# Point mutations in a minibinder against a Rhodospirillales aerotaxis receptor

The target was an aerotaxis receptor from Rhodospirillales, or possibly one domain of it.

Target sequence: MSDSQRIAELTSELSDVMARKLEEIKKVTGTTRILALNALIEAARAGEAGKGFAVVAGEVKHVSETIDGITKSLEEDMNHAIAELSSVAKAMNDGQ

Starting minibinder sequence: GPTPRQARRLRAALRKLIRSIEDLLRRVIAAGNSPAHRRFIRTLREVIRRLKYALSQMERGNYSSEILETALRAILLLVNGRYDYFA

Computed backbone of the complex, before any changes:
């Protein structure tokens, strides 16, 4: 197996693993956001009795959105690094 | 080997990725101290170490398949470790 083929196989494995794992993270953060939204709706229906609960639900929603932002930025940086690694690996072999 | 432009772009991409992982590490440290937090912290530190090693080799002109693979495997370790922490 050539070095180029080994790098290509590793890159493909990494892409597959990333796709599966990022989907799972999106499910978790999406579910957390939906739960927070539903809690805000129920708190509004409860009126004065729900004010404390609404504050907590709002904080949960904000934390979930922050986690989503961090995850997206890291994903972008990982994809960019993988693309540049693949480009250099291809250039290395094309010279042969 | 890579053109000077390809080499510069790769090094820049790795520096930016390292900074992003360092930011994630700070946030995980602040989030708690459970066994899961400690395992993820160890993983993040190892990923950073491997990426910094690969980057230092590239700064010395080494773009061998061994160094490229080192960087790719560090990213794979990050992805696996991140999933386990959130699961």
């Amino acid at each position: 197996m050539s070095d180029s083929q080994r790098i290509a196989e590793l890159t493909s494995e990494l892409s597959d693993v990333m796709a599966r794992k990022l989907e799972e993270i999106k499910k978790v953060t999406g579910t957390t956001r939906i739960l927070a939204l539903n809690a805000l709706i129920e708190a509004a229906r409860a009126g004065e009795a729900g004010k404390g609960f609404a504050v907590v639900a709002g904080e949960v929603k904000h934390v979930s959105e922050t986690i989503d932002g961090i995850t997206k930025s890291l994903e972008e940086d990982m994809n960019h690094a993988i693309a540049e690694l693949s480009s250099v690996a291809k250039a290395m072999n094309d010279g042969q | 080997g890579p053109t000077p432009r390809q080499a510069r772009r790769l090094r820049a991409a790795l520096r930016k990725l390292i900074r992003s992982i360092e930011d994630l590490l700070r946030r995980v440290i602040a989030a708690g101290n459970s066994p899961a937090h400690r395992r993820f912290i160890r993983t993040l530190r190892e990923v950073i170490r491997r990426l910094k090693y690969a980057l230092s080799q590239m700064e010395r002109g080494n773009y061998s398949s061994e160094i490229l693979e080192t960087a790719l495997r560090a990213i794979l370790l990050l992805v696996n470790g991140r999933y386990d922490y959130f699961a």

All structures and changes in binding described here were predicted by computation, and none was measured.

## L17→I

The L17→I mutant was predicted to bind about as well as the starting design, which remained the running best. In the binder's first helix, L17 lay against target D77 and M78. Isoleucine, a hydrophobic residue of the same size, kept those contacts and also reached target A81, without evident benefit.

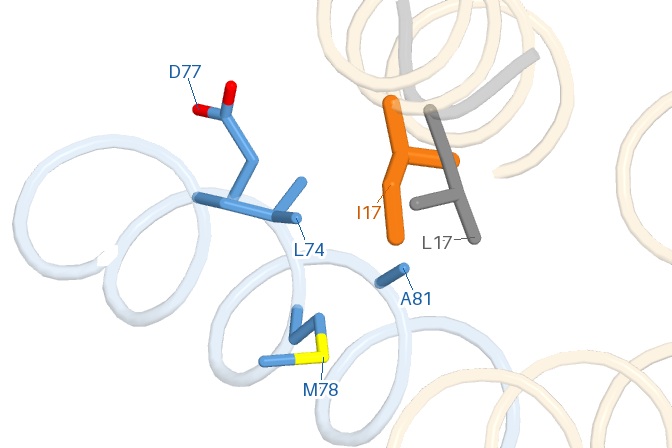
Binder mutation L17→I with target L74, D77, M78 and A81, showing the old side chain in gray, the new one in orange and target residues in blue. Only one of the repeated predictions is pictured each time, with dashes for its possible hydrogen bonds; a bond that most other predictions lack is treated as absent in the text.

## S65→Q

Computed binding was essentially unchanged by S65→Q, and the mutation was not kept. S65, in the binder's third helix, formed a hydrogen bond with target D3. Glutamine still touched D3 but lost the bond, which suggests that it contributed little.

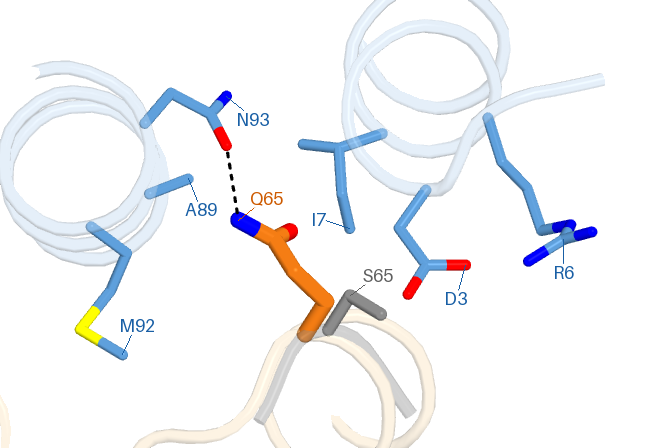
Binder mutation S65→Q with nearby target residues, including D3, R6 and I7.

## R73→I

By the model, R73→I left the binder about as likely to bind as the starting design, so arginine stayed. This third-helix residue rested against target L10, which the shorter isoleucine only grazed. Close contact from this position appeared to be dispensable.

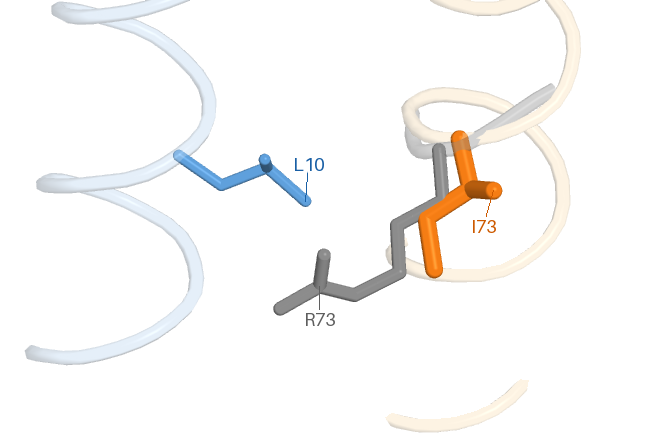
Binder mutation R73→I beside target L10.

## Y63→W

Y63→W was predicted neither to stabilize nor to destabilize the complex, and was set aside. From a binder loop, either aromatic ring lay against target V88. The mutant added a contact between binder L68 and target M92, but neither this nor the larger ring brought an apparent advantage.

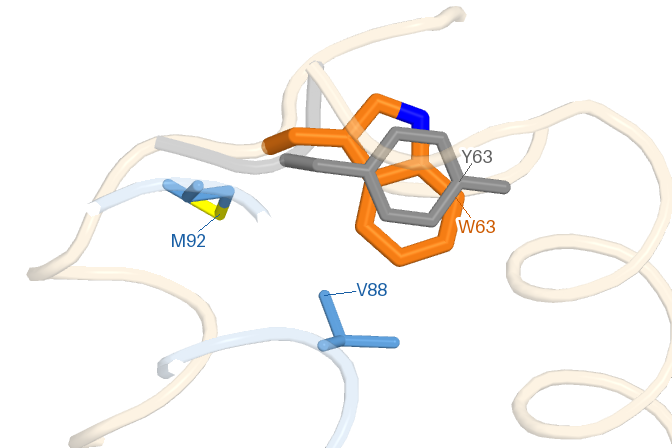
Binder mutation Y63→W with target V88 and M92.

## R27→G

With R27→G, computed binding stayed roughly level, leaving the starting design as the running best. R27 reached from the binder's first helix to target I70, whereas glycine made no lasting contact with the target. Since the whole side chain could be removed, its contribution was probably minor.

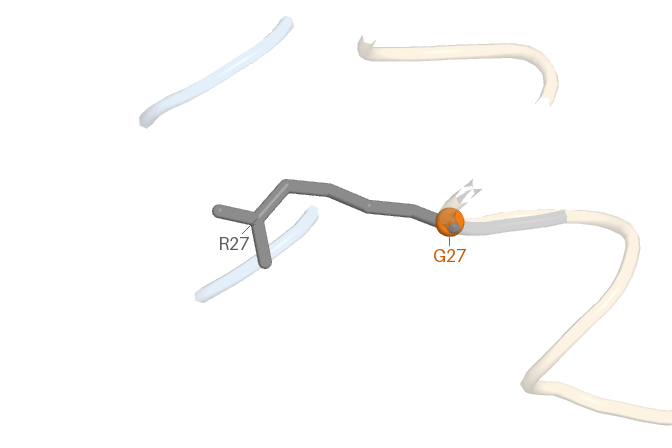
Binder mutation R27→G, with the old binder superimposed on the new pose and no target residue near enough to draw.

## Y83→H

The Y83→H mutant was predicted to bind far better and became the running best. In the binder's third helix, tyrosine lay against target K21 and E24. Histidine preserved that packing and added a hydrogen bond to E24, while binder R82 gained a salt bridge to target E75. The smaller ring may have placed a hydrogen-bond donor where the E24 carboxylate could accept it.

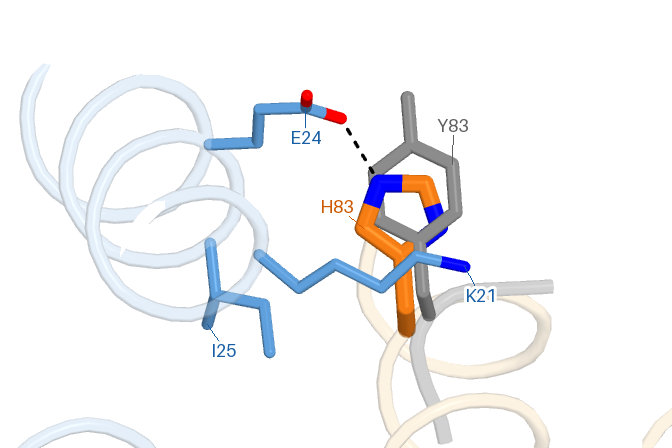
Binder mutation Y83→H with target K21, E24 and I25.

## V79→M

Introduced into the design carrying H83, V79→M sent computed binding sharply down and was discarded. V79, in the binder's third helix, sat among target V17, M18, K21 and M78. The mutant could not be placed reliably on the target, so its contacts are unknown. One plausible reading is that a site suited to compact valine had no room for the longer methionine.

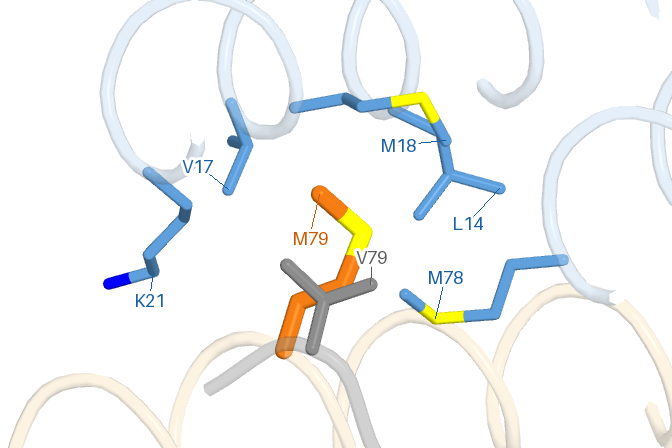
Binder mutation V79→M with target L14, V17, M18, K21 and M78.

## E69→P

E69→P was predicted to destabilize the complex severely, and glutamate was retained. Binder E69 touched target R6 and L10 and formed a salt bridge with R6. Proline contacted target I7 and L10 but could not pair with the charge, and binder Y63 lost contact with target V88. Proline also lacks a backbone amide hydrogen, so disruption of the third helix may have mattered as much as the missing salt bridge.

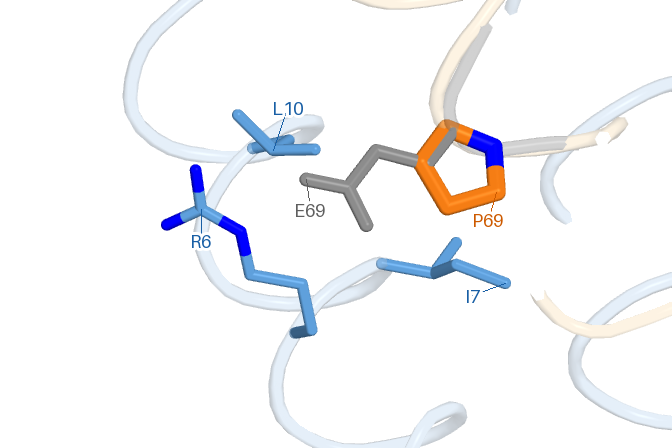
Binder mutation E69→P with target R6, I7 and L10.

## L72→G

The model made the L72→G mutant much less likely to bind than the running best, and it was dropped. From the binder's third helix, leucine engaged target I7, L10 and L85, whereas glycine only brushed target L14 and L85.

Binder Y63, E69 and I75 also lost packing against target V88, R6 and M78, respectively. New contacts from binder L24 to target I70 and binder R27 to target T66 did not compensate. Glycine probably left a hydrophobic cavity and loosened the helix.

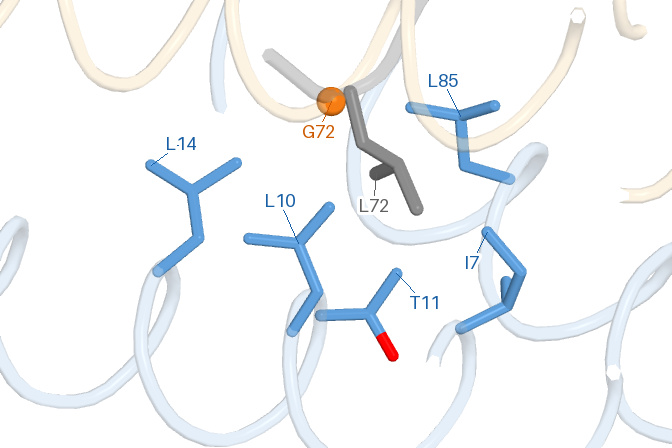
Binder mutation L72→G with target I7, L10, T11, L14 and L85.

## S65→R

Computed binding went down with S65→R, so serine stayed. Arginine replaced the hydrogen bond to target D3 with a salt bridge and touched target I7, but it also brought a positive charge close to target R6. Elsewhere, binder N80 lost a hydrogen bond to target K21. Because neutral glutamine had been tolerated here, charge repulsion is a likelier explanation than the loss of serine itself.

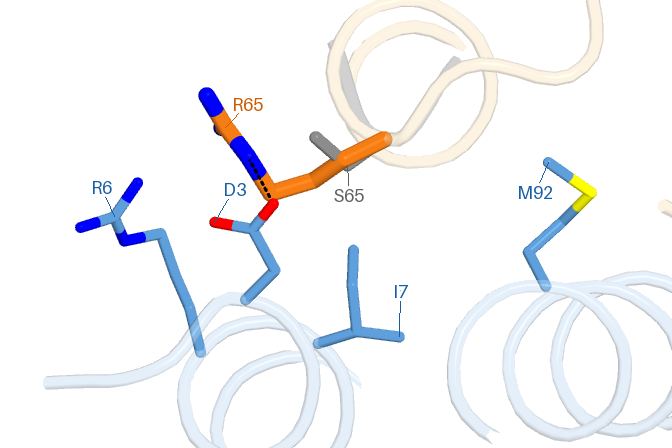
Binder mutation S65→R with target D3, R6, I7 and M92.

## L68→Y

The L68→Y mutant was predicted to bind far worse and was not carried forward. In the binder's third helix, L68 fitted against the nonpolar patch formed by target L85, V88 and A89. No dependable bound arrangement emerged for tyrosine, so it can only be inferred that its ring or hydroxyl suited this patch poorly.

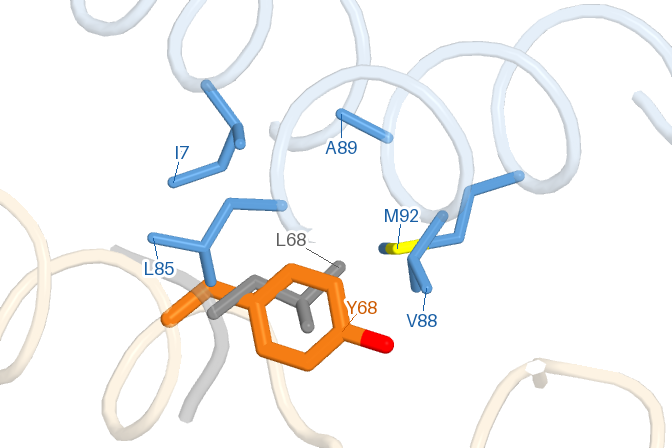
Binder mutation L68→Y with target I7, L85, V88, A89 and M92.

## H37→T

H37→T made the design more likely to bind, by the model, and joined H83 in the running best. Position 37 lay in the binder's second helix, where neither residue held a persistent contact with the target. Binder A87 gained contact with target I25, while binder L76 lost contact with target V17. These shifts do not clearly explain the gain, which may have arisen indirectly through the binder's fold.

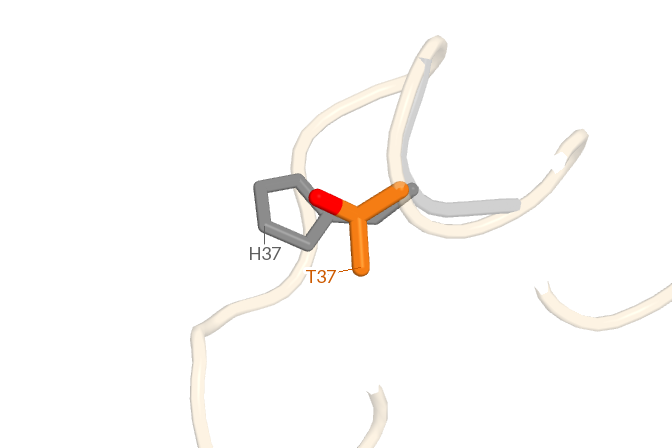
Binder mutation H37→T, with no target residue close enough to be shown.

## L24→F

Against the running best, now carrying T37 and H83, L24→F was predicted to destabilize the complex and was rejected. L24, in the binder's first helix, made only glancing contact with target I70 and L74. Phenylalanine engaged both more fully, but binder A87 parted from target I25. The larger ring may have gained local contact at the expense of the fit elsewhere.

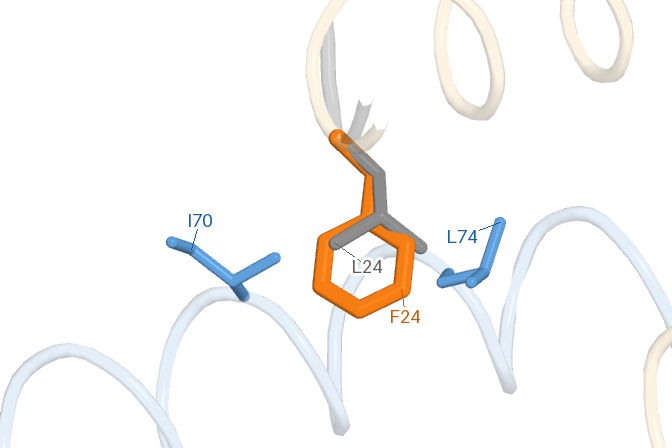
Binder mutation L24→F with target I70 and L74.

## R73→I in a different background

When R73→I was repeated alongside T37 and H83, computed binding again hardly moved, and the running best stood. Arginine touched target L10, while isoleucine this time had no consistent target partner. Agreement between the two backgrounds strengthened the inference that this contact mattered little.

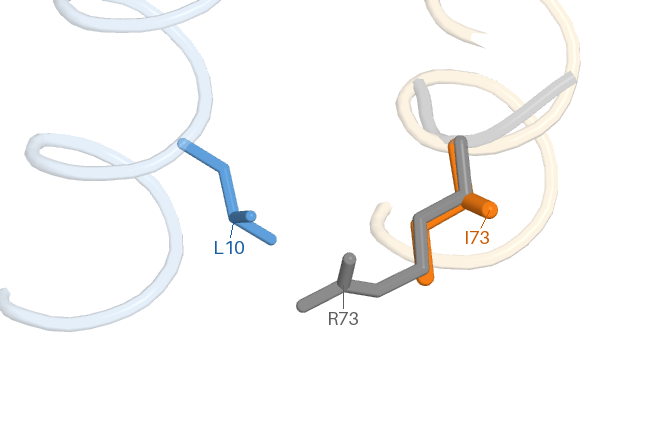
Binder mutation R73→I shown with target L10.

## L78→Y

A large fall in computed binding followed L78→Y, and leucine was kept. Both side chains reached from the binder's third helix to target L74 and M78. In the mutant, binder S20 and I21 gained contact with target L74, and binder L24 with target I70. However, binder R82 lost its salt bridge to target E75, and binder A87 its contact with target I25. The bulky ring may have shifted how the binder's helices sat on the target.

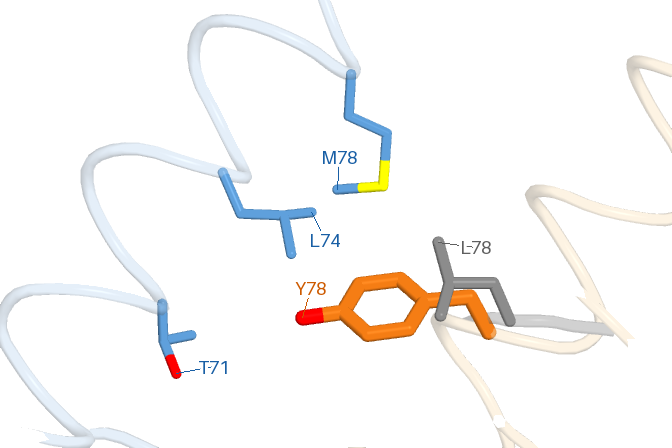
Binder mutation L78→Y with target T71, L74 and M78.

## F86→W

F86→W was predicted to destabilize the complex greatly and was not adopted. At the end of the binder's third helix, tryptophan met target I25 and I67, just as phenylalanine had. Binder L76 regained target V17, and binder A87 lost target I25. Such modest changes do not account for the size of the effect, although the larger indole may have fitted poorly.

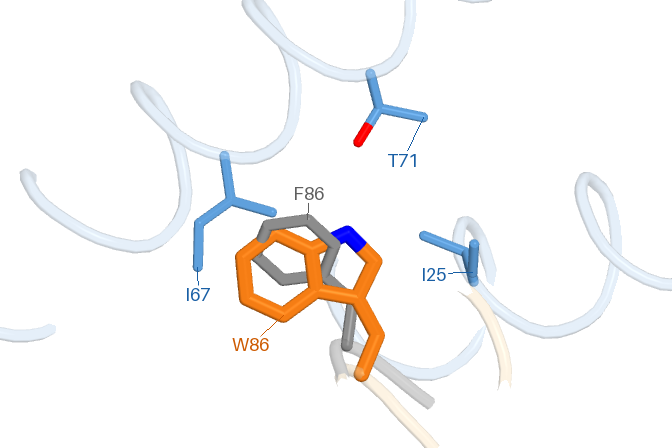
Binder mutation F86→W with target I25, I67 and T71.

## L78→M

The L78→M mutant was predicted to bind much like the running best and did not replace it. Methionine preserved leucine's contacts with target L74 and M78, and binder R82 gained a hydrogen bond to the backbone of target T71. Taken with the tyrosine result, this suggested that the site accepted a flexible nonpolar chain more readily than a rigid, hydroxyl-bearing ring.

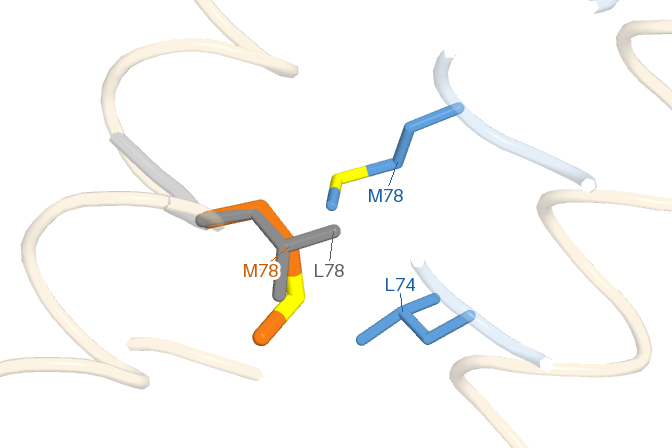
Binder mutation L78→M with the target's L74 and M78.

## R82→M

Computed binding rose steeply with R82→M, and this mutant became the running best. In the binder's third helix, arginine had touched target I25 and formed a salt bridge with target E75. Methionine instead settled against target L22, T71 and L74. Binder L24 and L76 gained contact with target I70 and V17, respectively, while binder L78 lost target L74. Covering this largely hydrophobic patch was probably worth more than the salt bridge, whose charges would also interact favorably with water.

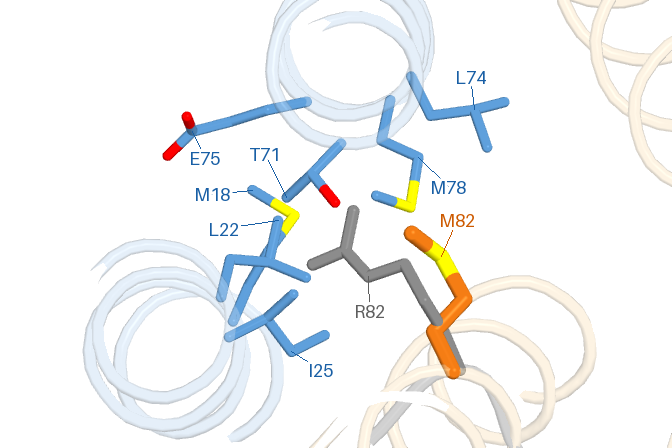
Binder mutation R82→M with surrounding target residues, including L22, I25, T71, L74 and E75.

## L17→Y

Added to the design carrying M82, L17→Y made binding far less likely by the model, and leucine was retained. Tyrosine kept leucine's contacts with target D77 and M78, but binder A13, a helical turn away, lost contact with target A81. Since isoleucine had been tolerated, the ring's bulk may have pushed this stretch of the first helix off the target.

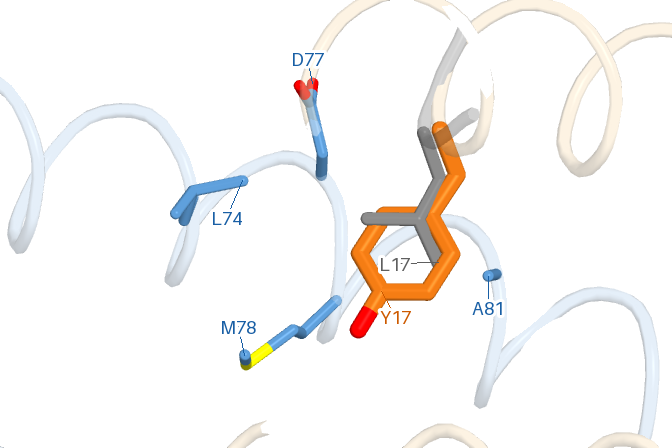
Binder mutation L17→Y with target L74, D77, M78 and A81.

## The design carrying H37→T, R82→M and Y83→H

The best design overall combined these three mutations. It was predicted to bind far better than the starting design, and its interface was modelled with confidence.

Final sequence: GPTPRQARRLRAALRKLIRSIEDLLRRVIAAGNSPATRRFIRTLREVIRRLKYALSQMERGNYSSEILETALRAILLLVNGMHDYFA

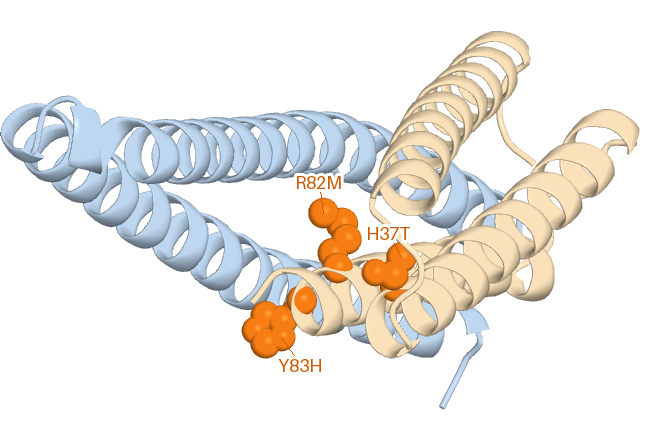
The whole final complex, with the target in pale blue, the binder in pale orange and the side chains that differ from the start as orange spheres.

## What the predictions favored

The predictions favored a binder whose third helix laid closely fitting hydrophobic side chains along the target's helices. Binder L68 and L72 covered the region around target L85, leucine or methionine at binder position 78 met target M78, and compact binder V79 sat by target M18 and K21. Farther along, the preferred binder residues were M82 against target L22, T71 and L74, H83 hydrogen-bonded to target E24, and F86 against target I25 and I67.

Elsewhere on the binder, the model favored glutamate at 69 opposite target R6, although only proline was compared with it, and leucine or isoleucine at 17. A neutral polar residue suited position 65, and threonine was preferred to histidine at 37, away from the interface. Positions 27, 63 and 73 tolerated the mutations tried.

The predictions argued against larger aromatic side chains at binder positions 17, 24, 68, 78 and 86, methionine at 79, glycine at 72, proline at 69, and a positive charge at 65 near target R6. On this target, predicted binding appeared to depend more on matching each side chain's size and polarity to its site than on adding bulk or contacts.